A phenylalanine in a helix near the start of the chain was the only aromatic residue at this site on the target, a GCN5 N-acetyltransferase from Alteromonadaceae. The binder was a 116-residue nanobody. Nothing was measured in the lab: every structure and outcome came from computational prediction.

Target: MLIREAQAFDIVDFNRIRNQLSDNTLPDDISISQNCYLNYLTKYGKGWVAMQNNLITGYVICSKKESSIWALFVDQAHHRQGIGSALLTQAINWLNQNGINKVYLSTGQNSQAEHFYQKQGWQKGSLLNNGQVTYSLSTL

Starting nanobody: QVQLQESGGGLVQAGGSLRLSCAASGNHVRIIGGGWYRQAPGKEREFVAGINDDRTLYADSVKGRFTISRDNAKNTVYLQMNSLKPEDTAVYYCAAVGEYSNRLYWGQGTQVTVSS

Folding the sequences together gives this model.
Amino acid sequence: MLIREAQAFDIVDFNRIRNQLSDNTLPDDISISQNCYLNYLTKYGKGWVAMQNNLITGYVICSKKESSIWALFVDQAHHRQGIGSALLTQAINWLNQNGINKVYLSTGQNSQAEHFYQKQGWQKGSLLNNGQVTYSLSTL
Amino acid sequence: QVQLQESGGGLVQAGGSLRLSCAASGNHVRIIGGGWYRQAPGKEREFVAGINDDRTLYADSVKGRFTISRDNAKNTVYLQMNSLKPEDTAVYYCAAVGEYSNRLYWGQGTQVTVSS
Repeated sequence: MLIREAQAFDIVDFNRIRNQLSDNTLPDDISISQNCYLNYLTKYGKGWVAMQNNLITGYVICSKKESSIWALFVDQAHHRQGIGSALLTQAINWLNQNGINKVYLSTGQNSQAEHFYQKQGWQKGSLLNNGQVTYSLSTL
Repeated sequence: QVQLQESGGGLVQAGGSLRLSCAASGNHVRIIGGGWYRQAPGKEREFVAGINDDRTLYADSVKGRFTISRDNAKNTVYLQMNSLKPEDTAVYYCAAVGEYSNRLYWGQGTQVTVSS
């Protein structure tokens, strides 16, 4: 497993990985536009990709603007290999280096991702109107 | 240290074509994906086109006029630029990813100037 900084040309794989993890949830196809990805990779934050056998197996994008993990997705075929944790560590370290010591995210209520974040020590917050639950992590 | 070498830039009349090339100079690094960025004087660098595996992505301003491609045998990424406009004038930069590497390689840039 190799991790590198994400670049604009990696966007071609982001929707592939994201769509593989969608198991028919509603809304079923909120496409993230190319320009939205570009803004978060350049203006609002930074991203990283995990590589295995020259394939992108996961990605993380964080937002300095929102003090958040904006996206974290791992290819379904590569789950439970520590890829999500390694990507998350990269994003948190970068946010900490940028003076951000409390990091936020949201994820689906009762999802596998919720269990993952709880194991990583994130604190559960409020249920949002869209069926998502907020989480936060204080780091130092 | 491996560097990317851009070539194929130059001066061209509006409506003309240029083909940029981006190849690794040095040993043993096989390019598996890459992209092109450009920067006009006084402007921020912007994404132009990318290729990862066989999938391609284009900025809206160049879609339909530019084509990115890859030649694995030559370890080279290409940008075919057709129907060039004065607004395409910029320094063009290549970025690429090597096989089995976490390194991202950048070129030094090549000037493209489109005169009216």

Residues were numbered sequentially along each chain, without an antibody numbering scheme. The nanobody's CDR2 lay against target I11, V12, D13 and Q34, and its CDR3 against target R4, Q7, F9 and N54. Each variant was built on the template, meaning the best design up to that point.

## Variant 1: I51->F and S101->G

Binder I51 in CDR2 grazed target F9, and binder S101 in CDR3 grazed target L2. Modeling suggested that, upon both substitutions, the binder lost affinity for the target. No reliable complex emerged. Either added bulk or a looser CDR3 could have been responsible, and the template was kept.

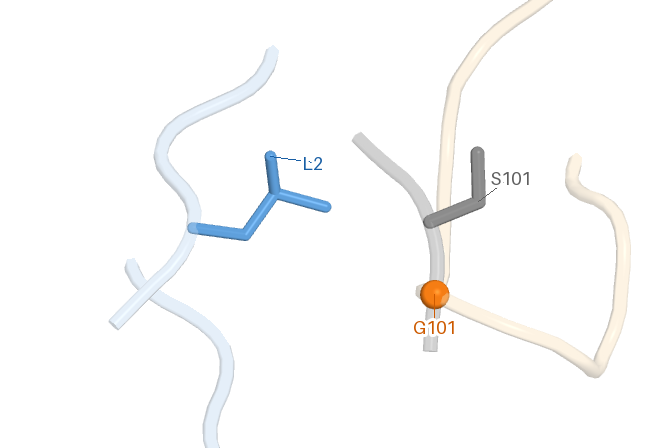
Binder S101->G near target L2, with the old side chain in gray, the new one in orange and target residues in blue. Only one of the repeated predictions is pictured each time, with dashes for its possible hydrogen bonds; some don't hold up in repeat predictions, and the text doesn't count them.

## Variant 2: G34->L and E99->D

Binder G34 in CDR1 lay at the edge of target F9, while E99 in CDR3 hydrogen-bonded to and rested against target N54. The predicted effect of the pair on binding was negative. The variant could not be placed with confidence, so the loss could not be assigned to the bulky leucine or the shorter acid.

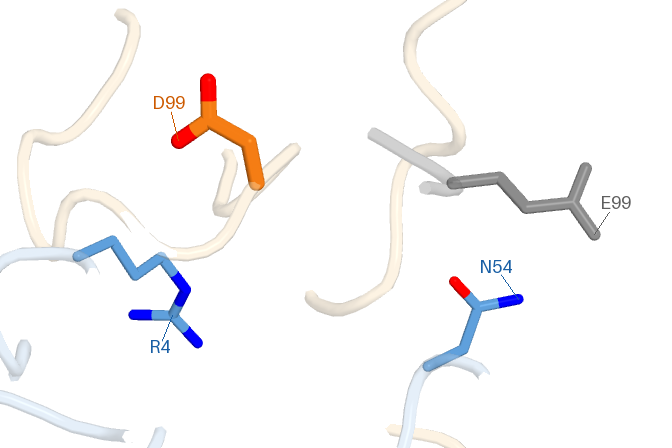
Binder E99->D with target R4 and N54, the variant overlaid on the template's pose.

## Variant 3: I32->T and I51->L

Binder I32 in CDR1 leaned on target N54, and I51 brushed target F9. The variant was predicted to be a weaker binder than the template. Its position on the target was uncertain. Threonine offered less nonpolar surface and leucine moved a branch point, but neither change was tested alone.

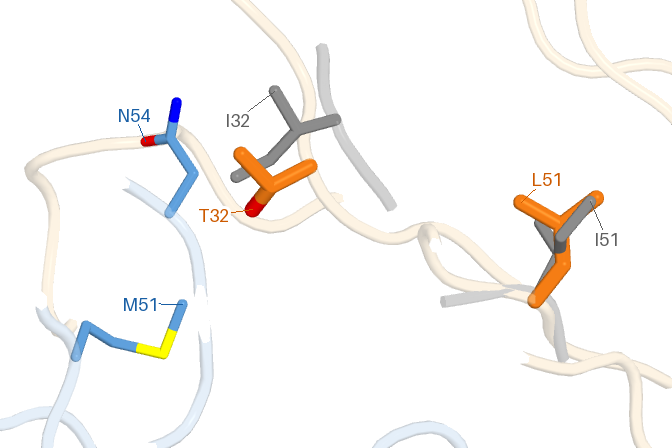
Binder I32->T and I51->L with target M51 and N54, overlaid on the template's pose.

## Variant 4: R55->G

Binder R55 in CDR2 lay against target V12 and formed a salt bridge with target D13, but also sat near the positive target R16. In the model, the substitution appeared to enhance binding greatly, and this variant became the template.

Glycine only skimmed V12. Binder N52 gained a hydrogen bond to the target F9 backbone, and binder D54 settled against target D13 despite their like charges. Binder Y37 lost its bond to the target A8 backbone, and binder Y100 left target N54. Relief of the repulsion with R16, or glycine's backbone freedom, may have let the loop reseat, outweighing the lost salt bridge.

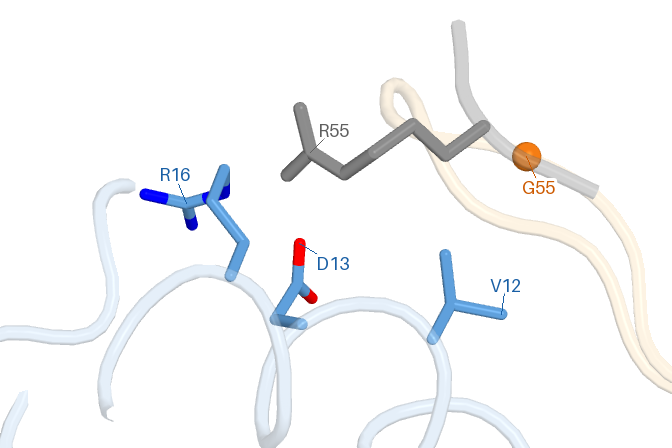
Binder R55->G with target V12, D13 and R16.

## Variant 5: E99->D

Binder E99 still hydrogen-bonded to target N54 and lay along it. Modeling suggested that, with this substitution alone, the binder lost much of its affinity.

Aspartate kept the hydrogen bond but lost the packing. Binder Y37 gained bonds to target Q7 and A8, binder N102 moved from target R4 to M51, and binder D54 no longer rested on target D13. Being one methylene shorter, aspartate probably reached its partner only by shifting the whole interface.

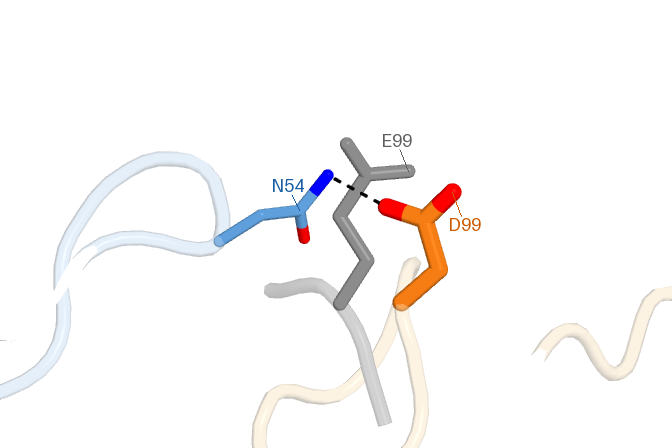
Binder E99->D with target N54, the template overlaid on the variant's pose.

## Variant 6: R30->Y

Binder R30 in CDR1 made only glancing contact with target N54. The computed effect on binding was strongly negative. No dependable pose was found, and so marginal a contact did not explain the size of the loss.

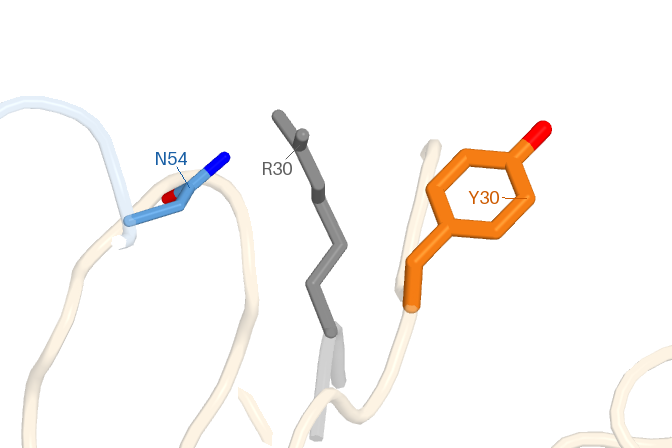
Binder R30->Y near target N54.

## Variant 7: L57->M

Binder L57 in CDR2 nestled against target I11 and Q34. The methionine variant was predicted to be by far the weaker binder. It had no well-defined placement. A flexible, unbranched chain may have filled this spot less well than compact leucine.

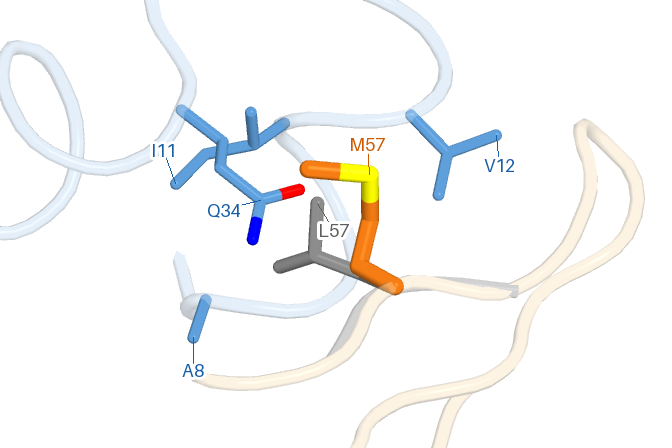
Binder L57->M with target A8, I11, V12 and Q34, overlaid on the template's pose.

## Variant 8: G34->D

Binder G34 lay just within reach of target F9. Aspartate was modeled here, and it appeared to impair binding severely. The model could not settle on a complex. A carboxylate beside the phenyl ring would probably have been crowded and deprived of water.

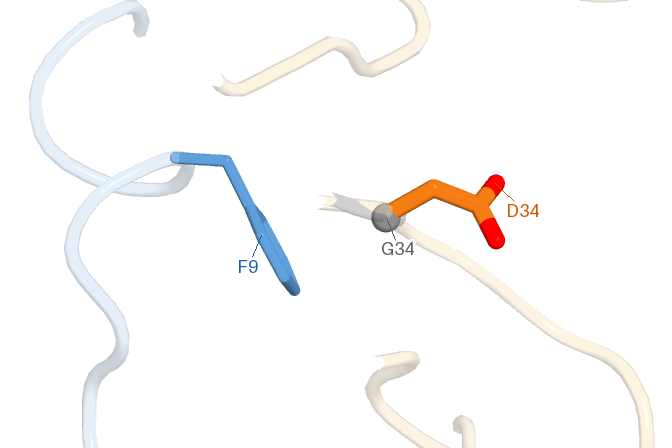
Binder G34->D with target F9, overlaid on the template's pose.

## Variant 9: G55->L

Binder G55 skimmed target V12. Modeling suggested that, upon this substitution, the binder lost a great deal of affinity. No trustworthy pose remained. Leucine carried no charge, so repulsion from target R16 could not be the whole story at this position. The loop more likely benefited from glycine's flexibility or small size.

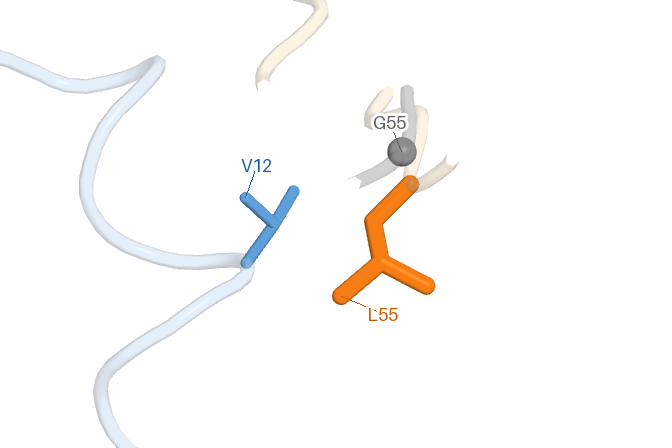
Binder G55->L near target V12.

## Variant 10: G34->A

Binder G34 offered no side chain to the nearby target F9. The predicted effect of alanine on binding was positive, and the variant became the template.

The contact with F9 stayed light and no others changed, so the contacts did not explain the gain. A methyl group may have steadied the backbone while fitting a space unsuited to aspartate and perhaps to leucine.

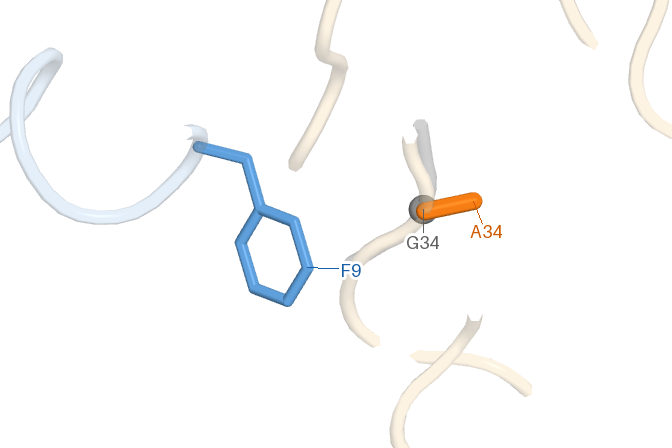
Binder G34->A with target F9.

## Variant 11: N102->D

Binder N102 in CDR3 rested on the target strand at L2 and R4. The variant was predicted to be neither stronger nor weaker than the template, which was kept. Aspartate stayed on L2 but lost contact with R4, forming no salt bridge despite the opposite charges.

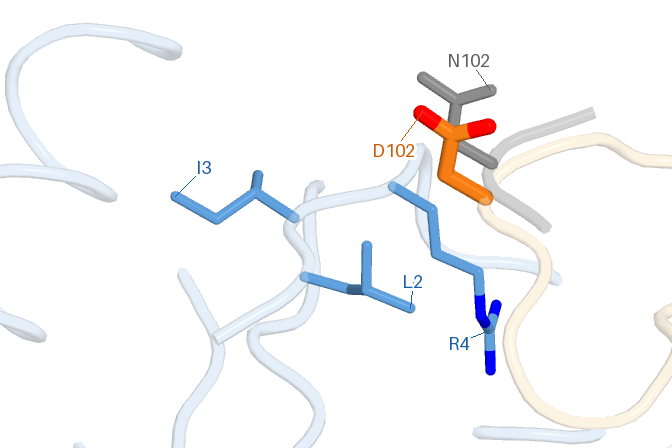
Binder N102->D with target L2, I3 and R4.

## Variant 12: G55->I and V97->A

Binder G55 grazed target V12, and V97 in CDR3 sat against target R4 and F9. Modeled together, the substitutions appeared to impair binding severely. The complex was too uncertain to interpret. Isoleucine may have repeated leucine's problem at position 55, and alanine may have left a gap beside F9, but their effects were not separated.

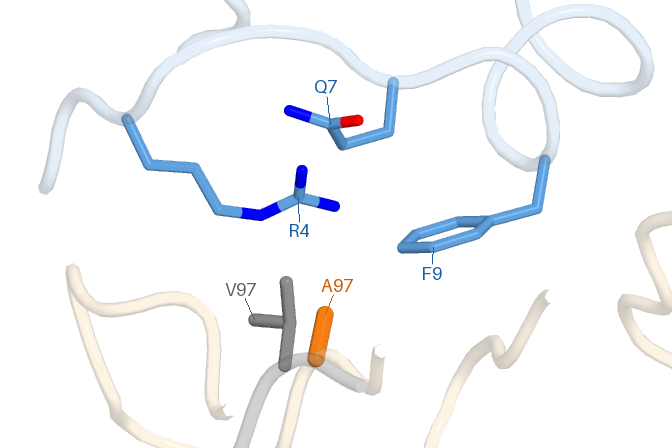
Binder V97->A with target R4, Q7 and F9.

## Variant 13: L104->I

Binder L104 in CDR3 lay against target Q7. Modeling suggested that the binder retained about the same affinity, and the template stood. Isoleucine kept the Q7 contact, binder I32 gained contact with target N54, and binder Y37 hydrogen-bonded to Q7. Either branched side chain seemed adequate here.

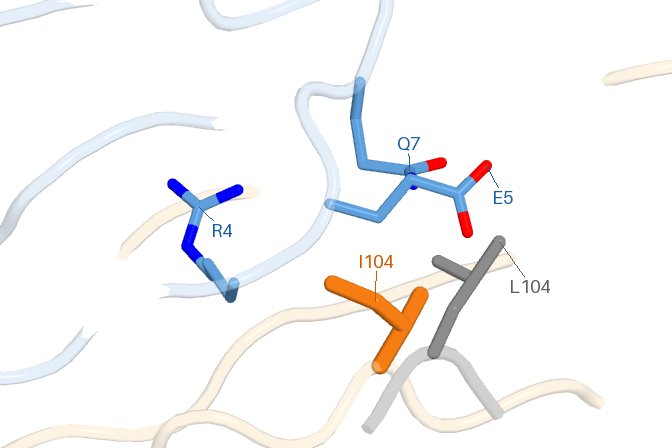
Binder L104->I with target R4, E5 and Q7.

## Variant 14: D54->H and N102->T

Binder D54 in CDR2 formed a salt bridge with target R16 but pressed against the like-charged target D13. Binder N102 rested on target L2 and R4. The computed effect of the pair was positive, and both substitutions were carried forward.

Histidine gave up the salt bridge, stayed against D13 and hydrogen-bonded to it. Threonine kept the L2 and R4 contacts. Replacing repulsion with a hydrogen bond was a plausible contribution, although neither substitution was isolated.

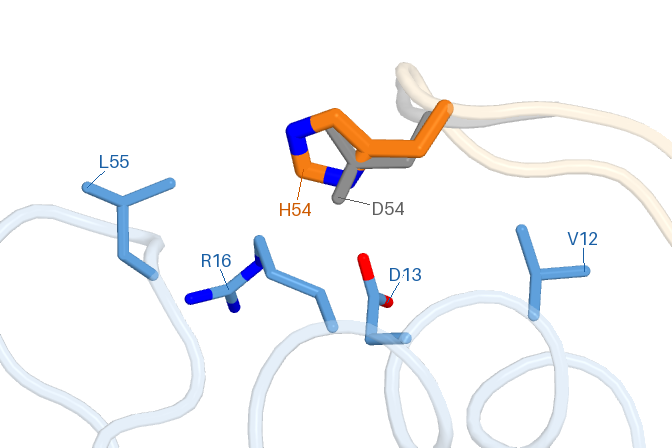
Binder D54->H with target V12, D13, R16 and L55.

## Variant 15: H54->N and L57->I

Binder H54 lay against and hydrogen-bonded to target D13, and L57 contacted target I11 and Q34. The variant was predicted to bind about as well as the template, which was retained.

The binder's new asparagine kept both interactions with D13. Isoleucine added contact with target V12, while binder D60 lost its hydrogen bond to target N35. The similar chemistry of the replacements probably preserved the fit.

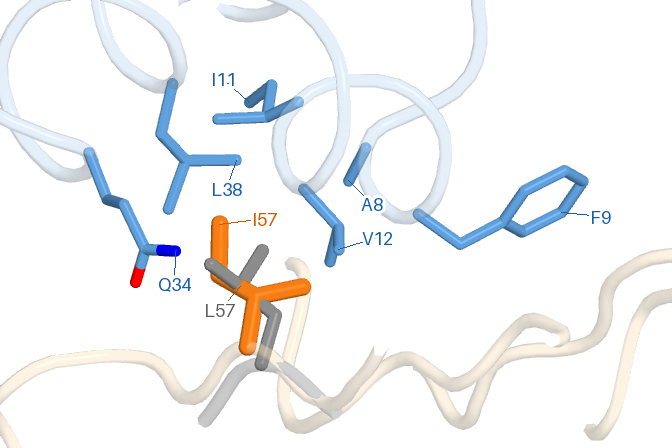
Binder L57->I with target A8, F9, I11, V12, Q34 and L38.

## What the predictions favored

The best design was variant 14, carrying G34->A, D54->H, R55->G and N102->T. Its interface was modeled with confidence, and it was predicted to bind far better than the starting nanobody.

Final nanobody: QVQLQESGGGLVQAGGSLRLSCAASGNHVRIIGAGWYRQAPGKEREFVAGINDHGTLYADSVKGRFTISRDNAKNTVYLQMNSLKPEDTAVYYCAAVGEYSTRLYWGQGTQVTVSS

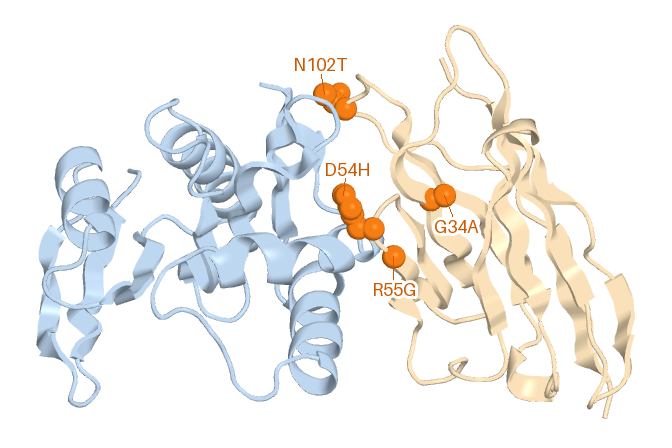
The final complex, with the target in pale blue, the binder in pale orange and side chains that differ from the start as orange spheres.

Around target D13, the predictions favored hydrogen-bond donors on the binder: N52, which also bonded to the target F9 backbone, and histidine or asparagine at 54. They favored glycine at binder position 55, alanine at 34 beside target F9, and a branched aliphatic residue at 57 against target I11 and Q34. Binder E99 had the length to both bond to and lie along target N54. Binder positions 102 and 104 tolerated conservative changes.

The rest of the modeled interface came from binder I32 on target N54, F47 on target A8 and L38, V97 on target R4 and F9, and hydrogen bonds from the binder's Y58 backbone and D60 to target Q34 and N35. None of these was varied alone.

On the binder, the predictions argued against large side chains at 55, aspartate at 34 or 99, methionine at 57 and tyrosine at 30. Overall, they favored close packing and well-placed hydrogen bonds, with neither of the salt bridges to target D13 and R16 required.